# Reading a minibinder interface on an RNase T-like exoribonuclease

The target is an RNase T-like 3' exoribonuclease from Arsenophonus: MKPRENLMVDLETMGMGSCAAIVAIGAVFFNPATGETGAAFYQAVDLSSSMSAGGTVNGETIKWWLCQSNEARATIAKKSLPLIDNVLRELHFWARENAQERMDCLKVWGKSANFVLRGAYERSQLVPFWHVGNDRDVHTIIDMGINLGVNVQNDLSIEQARDNALNCALYQVHHVANIWQKIIQHEE

The starting design is a 63-residue minibinder: MEIPEDATEYELQDAAFELYKRKRNGEPEDRELKDALERIARDRGYRFEWDDDGRATFYRVRR

Backbone model:
Amino acid sequence: MKPRENLMVDLETMGMGSCAAIVAIGAVFFNPATGETGAAFYQAVDLSSSMSAGGTVNGETIKWWLCQSNEARATIAKKSLPLIDNVLRELHFWARENAQERMDCLKVWGKSANFVLRGAYERSQLVPFWHVGNDRDVHTIIDMGINLGVNVQNDLSIEQARDNALNCALYQVHHVANIWQKIIQHEE
Amino acid sequence: MEIPEDATEYELQDAAFELYKRKRNGEPEDRELKDALERIARDRGYRFEWDDDGRATFYRVRR
Repeated sequence: MKPRENLMVDLETMGMGSCAAIVAIGAVFFNPATGETGAAFYQAVDLSSSMSAGGTVNGETIKWWLCQSNEARATIAKKSLPLIDNVLRELHFWARENAQERMDCLKVWGKSANFVLRGAYERSQLVPFWHVGNDRDVHTIIDMGINLGVNVQNDLSIEQARDNALNCALYQVHHVANIWQKIIQHEE
Repeated sequence: MEIPEDATEYELQDAAFELYKRKRNGEPEDRELKDALERIARDRGYRFEWDDDGRATFYRVRR
């Protein structure tokens, strides 16, 4: 059975903070107990539309993008990228096609990316597709892992896969599942 | 399908997705159910927009 109850999200942005302009969305369904992944989503977003919808841009983020590979820059610089409102609707429909029957049971995880994404829905006057009580924070799980002796910084096999938002989400799934399993085993 | 007057916004979206699935399967439109869904959403300050394939977009009304 493919995972349908937990969704990991990550973003590529042209800014920093809660209103950062989104330029790509990555998402993947996963099982936190096993690390198994299900349906995946990736879509680059028209930058100008994210800015018009209230997304912020900053110079340090622009300089960071100027230092990335030609391939990474080309992905977000494509001529005919879909507008932010269309991508948010597409993501919602995709999530509903792949989630279990009731959306109020869907947990959405991120390293603050889930909060930035919720803000993008709200600025576009779209109702977010997941309940606010179902946000799950990757940072908190990583902190718990440190206290259990899990060192996520030394996993070189995963480090090489952090080149876009979807691959970053997959990286986070790996770490969450590893720590989750240690939490369960700690009580044994 | 009956939509409770106290349905959550997520239950309203679930119902809208069910209507889409019925249309995709070639079923005739259930106008009574669609009207009830739109009325309950409107009373809560929401609205649906439906595309030609029956996919719903769920908005919070600005006012």

The site combines a helical face of the target, carrying Arg89, His92, Phe93, Arg96 and Glu97, with a loop running from Gln125 to His131. The binder's first helix lies against both, while its second strand makes backbone hydrogen bonds to the loop. Below, residues numbered up to 63 are the binder's and higher numbers are the target's.

Every structure and effect here is computed, and none has been confirmed by experiment. Each step is compared with the parent sequence, the best design up to that point.

## Step 1: Tyr10 to Gln, Phe17 to Tyr, Arg24 to Tyr

Predicted affinity with these substitutions is severely compromised, and no reliable complex emerges. In the parent, all three sit on the first helix: Tyr10 rests against target Asp104, Phe129, Trp130 and His131, Phe17 covers Phe93, Arg96 and Glu97, and Arg24 forms a salt bridge with Glu97. Losing a ring, adding a hydroxyl or removing a charge could each contribute. The parent stays.

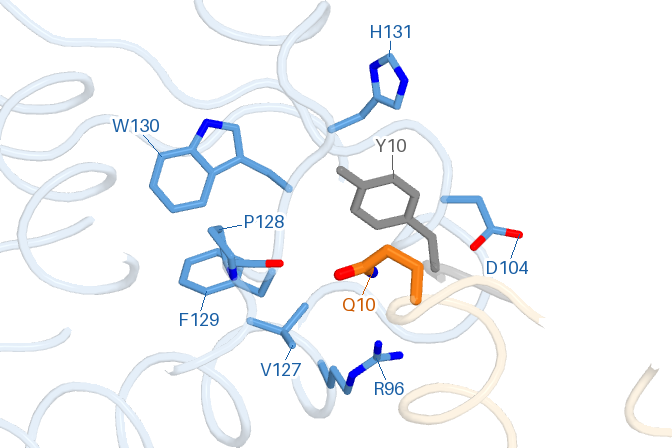
Tyr10 to Gln near target Asp104, Phe129, Trp130 and His131, with the old side chain gray, the new one orange and target residues blue. Throughout, dashed lines are the polar contacts of just the one model drawn; a bond that most other predictions lack is treated as absent in the text.

## Step 2: Ala56 to Gly

With glycine in place, the binder is expected to bind about the same. Ala56, on the second strand, has no consistent target contact, and Gly56 only grazes target Phe93. Elsewhere, Gln13 loses its hydrogen bond to His92 and Tyr20 leaves Phe93, apparently at little net cost. The substitution is not kept.

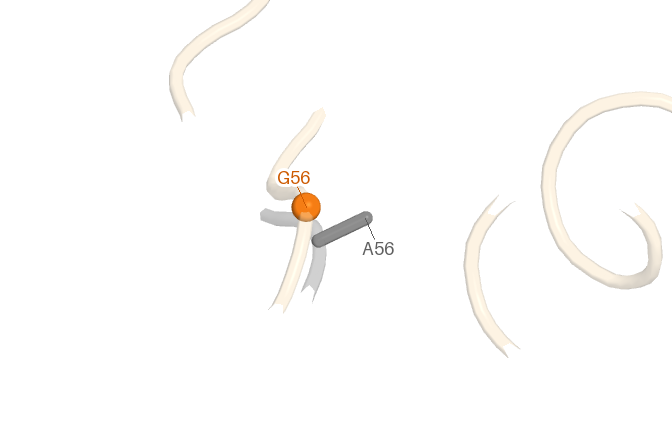
Ala56 to Gly, with no target residue near enough to draw.

## Step 3: Thr57 to Ser

The Ser57 variant is predicted to bind more avidly than the parent. Threonine at this strand position lies against target Arg89; serine keeps that contact and adds a hydrogen bond. Without the methyl group, the hydroxyl may turn more freely toward the arginine. The gain comes even though binder Glu18 now approaches the like-charged Glu101. This variant becomes the parent.

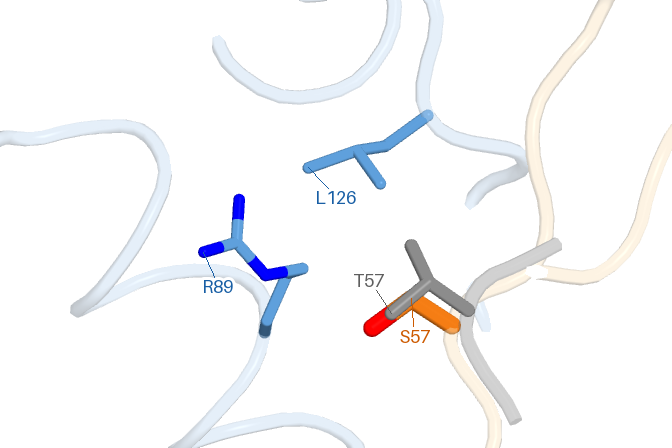
Thr57 to Ser beside target Arg89 and Leu126.

## Step 4: Ala56 to Gly, Arg60 to Leu

With this pair, the modelled binder falls far behind the parent. Gly56 again skims target Phe93. Arg60, on the same strand, makes a backbone hydrogen bond with Gln125, whereas Leu60 lacks it and leans on Val127, which binder Tyr46 no longer touches. The strand may have shifted against the target loop. Neither substitution is kept.

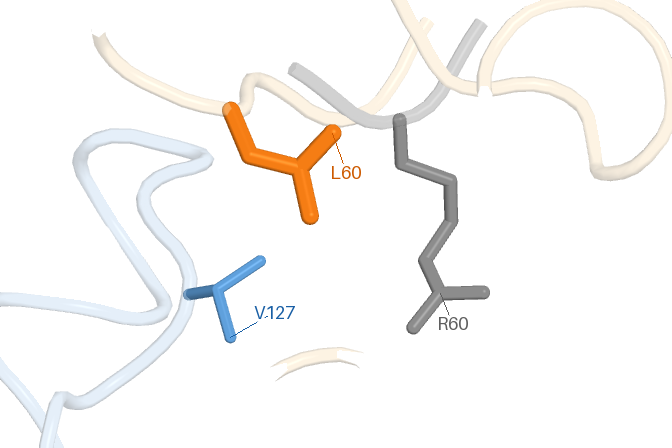
Arg60 to Leu near target Val127, with the old binder laid onto the new pose.

## Step 5: Arg60 to Leu

Introduced alone, leucine impairs predicted binding. The backbone bond to target Gln125 survives, so the local contacts do not explain the loss, although binder Asp14 gives up a hydrogen bond to the Met103 backbone. The penalty is smaller than in step 4, suggesting that Gly56 adds to the damage in that pairing. The parent is unchanged.

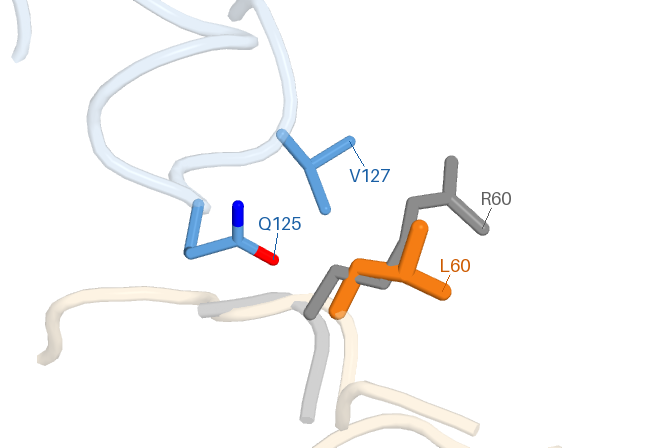
Arg60 to Leu beside target Gln125 and Val127.

## Step 6: Asp14 to Tyr

Computed affinity drops sharply, and the variant has no dependable docked position. Asp14, on the first helix, forms a salt bridge with target Arg96 and accepts a hydrogen bond from the Met103 backbone. Tyrosine is neutral and much larger, so it probably forfeits the charge pairing and crowds the space. Asp14 stays.

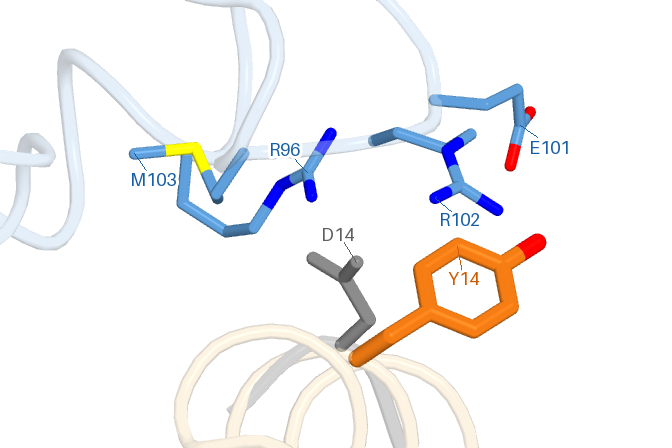
Asp14 to Tyr near target Arg96 and Met103, with the variant laid onto the earlier design's pose.

## Step 7: Asp43 to Asn, Phe58 to Leu, Arg60 to Leu

With these in place, the binder is expected to bind better. Position 43, on the second helix, has no lasting target contact either way. Leu58 retains the packing and backbone hydrogen bond that Phe58 makes with target Val127, and Leu60 keeps the bond to Gln125. Binder Glu9 now reaches Val127 and Glu18 moves away from Glu101, while Phe17 and Tyr20 leave Phe93.

Since Leu60 alone is unfavorable, the benefit presumably comes from its companions or from the combination. All three are carried forward.

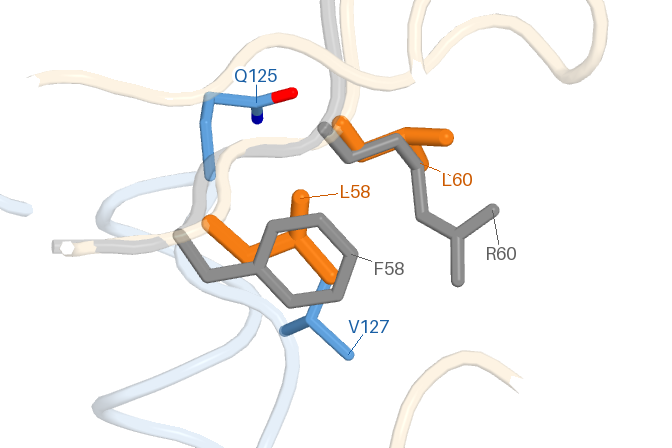
Phe58 to Leu and Arg60 to Leu beside target Gln125 and Val127.

## Step 8: Phe17 to Glu, Tyr46 to Phe

This variant is predicted to bind less avidly than the parent. Glu17 still touches target Arg96, but puts a negative charge near Glu97 where a neutral ring lay before. Phe46, on the first strand, contacts Val127 as tyrosine did. Binder Arg55 switches its salt bridge from Glu90 to Glu97, and Asp14 loses its bond to Met103. Repulsion at position 17 is a plausible cause, though it is not isolated. The parent stays.

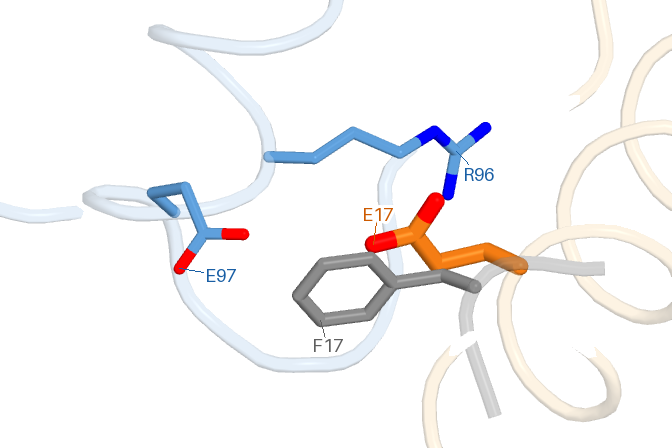
Phe17 to Glu beside target Arg96 and Glu97.

## Step 9: Tyr10 to Met, Phe17 to Tyr, Arg55 to Lys

In the prediction, this binder underperforms the parent. Met10 keeps most of tyrosine's neighbors, exchanging target His131 for Met103. Tyr17 hydrogen-bonds to Glu97 and regains Phe93. Lys55, on the second strand, still touches Phe93 but lacks arginine's salt bridge to Glu90, and Asp14 again loses its bond to Met103. The losses seem to outweigh the new contacts, and nothing is kept.

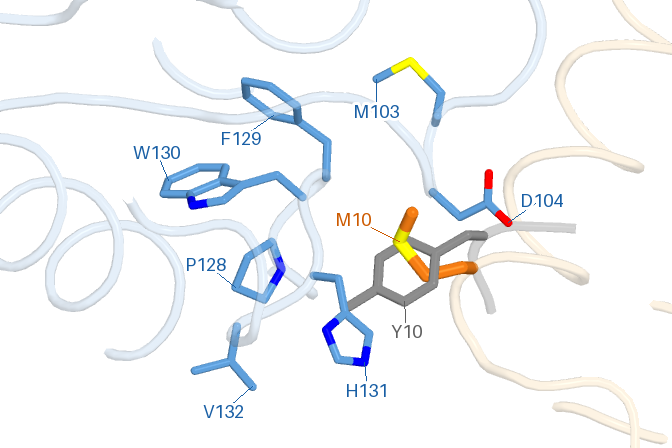
Tyr10 to Met among target Met103, Asp104, Phe129, Trp130 and His131.

## Step 10: Asp14 to Pro, Phe17 to Gln

Together, these greatly impair predicted binding and leave the placement uncertain. Proline removes the carboxylate that pairs with target Arg96 and, lacking a backbone NH, may distort the helix. Glutamine removes the ring that lies over Arg96 and Glu97. Either could matter, and the parent remains.

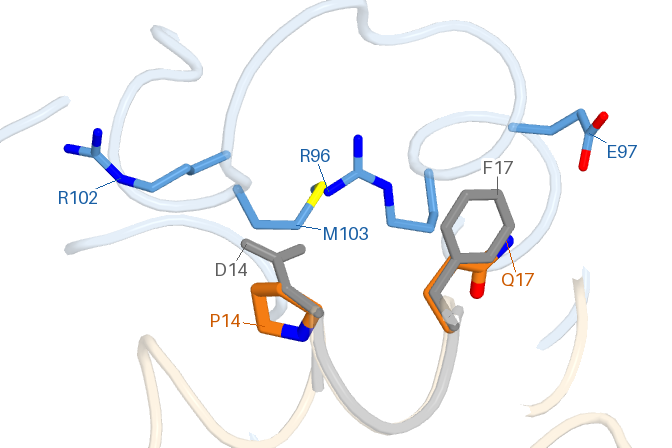
Asp14 to Pro and Phe17 to Gln near target Arg96, Glu97 and Met103, with the variant laid onto the earlier design's pose.

## Step 11: Tyr10 to Trp, Ala56 to Lys

Predicted affinity is again heavily compromised, with no trustworthy complex. Tryptophan may be too large for tyrosine's place against target Phe129, Trp130 and His131. Ala56 only brushes His92 and Phe93 in this parent, and a long, charged lysine may not fit there. The two effects cannot be separated, and both substitutions are dropped.

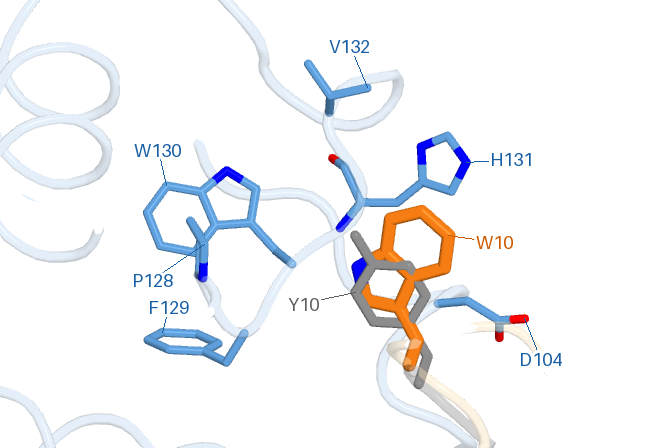
Tyr10 to Trp near target Asp104, Phe129, Trp130 and His131.

## Step 12: Asp53 to Glu, Ala56 to Gly

With this pair, the binder is expected to bind better. Position 53, in a loop, makes no regular target contact as either acid, and Gly56 just brushes target Phe93. The gains lie on the first helix, where Asp14 now packs against Arg96 and Phe17 returns to Phe93, perhaps through a small change in seating.

Gly56 is neutral in step 2 and part of a large predicted loss in step 4, so context evidently matters. Both substitutions enter the parent.

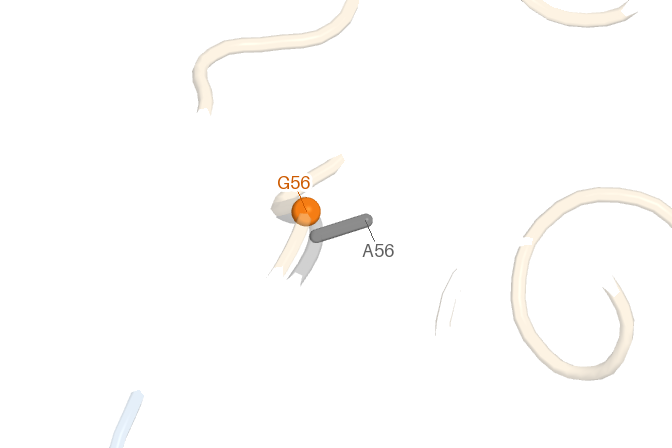
Ala56 to Gly, with no target residue within drawing range.

## Step 13: Gln13 to Ile, Arg44 to Lys, Leu60 to Arg

This variant is predicted to bind about as well as the parent. On the first helix, Ile13 extends glutamine's contact with target His92 to Arg96, Met103 and Phe129. Position 44, on the second helix, stays clear of the target, and Arg60 keeps the backbone bond to Gln125. However, the packing of Asp14 against Arg96 and Phe17 against Phe93 disappears, possibly offsetting the gains. The parent is retained.

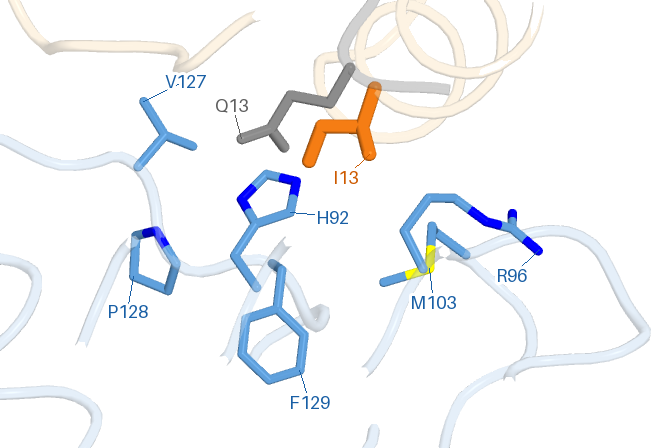
Gln13 to Ile among target His92, Arg96, Met103 and Phe129.

## Step 14: Asp14 to Ser, Phe17 to Leu, Tyr46 to Lys

The modelled binder falls well short of the parent and finds no convincing position. Serine cannot form the salt bridge with target Arg96, leucine offers less surface to Phe93, and lysine brings a charge toward hydrophobic Val127. The result fits the earlier replacements of Asp14, though all three substitutions may contribute. None is kept.

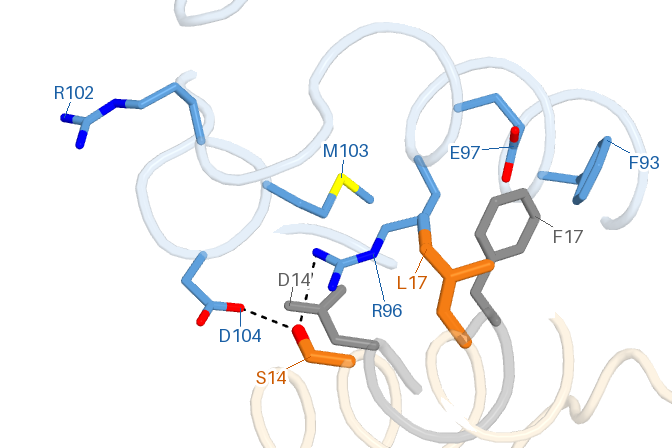
Asp14 to Ser and Phe17 to Leu near target Phe93, Arg96, Glu97 and Met103.

## Step 15: Tyr59 to Trp

Introducing tryptophan weakens predicted binding. Tyr59, on the second strand, lies against target Gln125 and Leu126. Trp59 keeps Leu126 but trades Gln125 for Asp85, and binder Phe17 loses Phe93. The larger ring may nudge the binder out of its preferred seating, so tyrosine stays.

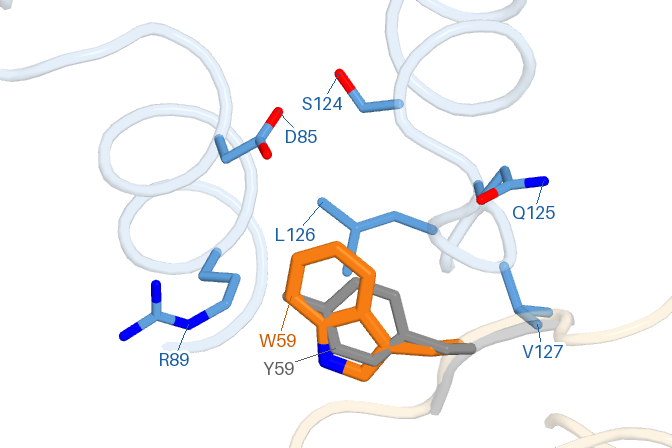
Tyr59 to Trp near target Asp85, Gln125 and Leu126.

## Step 16: Gln13 to Trp, Arg44 to Lys, Gly56 to Ala

Computed affinity for this set is lower than the parent's. Trp13 reaches beyond target His92 to Val127, Pro128 and Phe129, while Lys44 and Ala56 make no consistent contact. Binder Tyr10 and Tyr20 gain interactions, but Asp14 loses its packing against Arg96. The contacts do not single out a cause, and a broader footprint is clearly no guarantee of a better prediction. The parent stays.

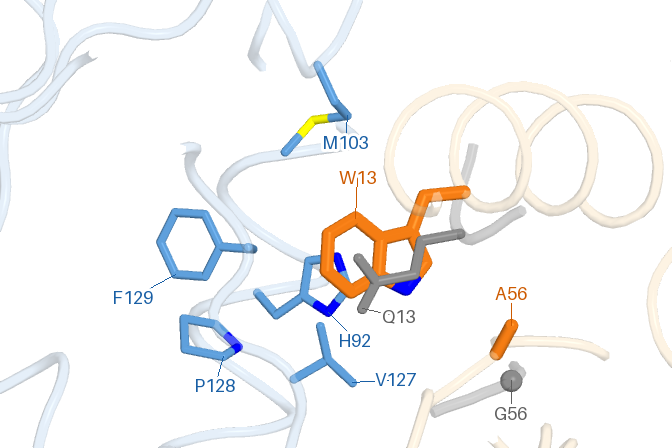
Gln13 to Trp and Gly56 to Ala, with target His92, Val127, Pro128 and Phe129.

## The resulting design

The best design overall comes from step 12: MEIPEDATEYELQDAAFELYKRKRNGEPEDRELKDALERIARNRGYRFEWDDEGRGSLYLVRR

It carries Asn43, Glu53, Gly56, Ser57, Leu58 and Leu60. Its interface is modelled with confidence, and it is predicted to bind far better than the starting design.

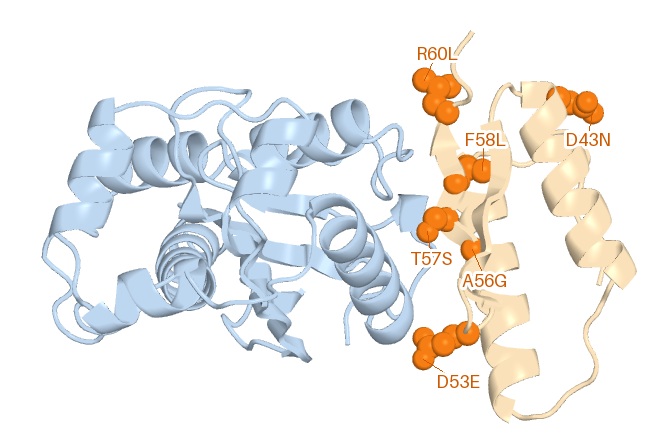
The whole final complex, with the target pale blue, the binder pale orange and side chains that differ from the start as orange spheres.

## What the predictions favor

On the binder's first helix, the predictions favor a small acid at position 14, paired with target Arg96 and the Met103 backbone. Every variant replacing it loses a reliable complex. They also favor keeping Tyr10 against the Phe129 to His131 loop, Phe17 over Phe93, and Arg24 opposite Glu97, although these are only changed in combinations.

On the second strand, they favor backbone hydrogen bonds from positions 58 and 60 to target Val127 and Gln125, with a hydrophobic side chain at 58 and nearby Tyr46 covering Val127. Serine suits position 57 beside Arg89, tyrosine suits 59 beside Leu126, and Arg55 supplies a charge for Glu90. Gly56 and Leu60 succeed only in particular combinations.

The predictions argue against removing Asp14 or enlarging Tyr59 to tryptophan. Less certainly, they disfavor an acid at 17 facing target Glu97, tryptophan at 10 or 13, and a long, charged side chain at 56.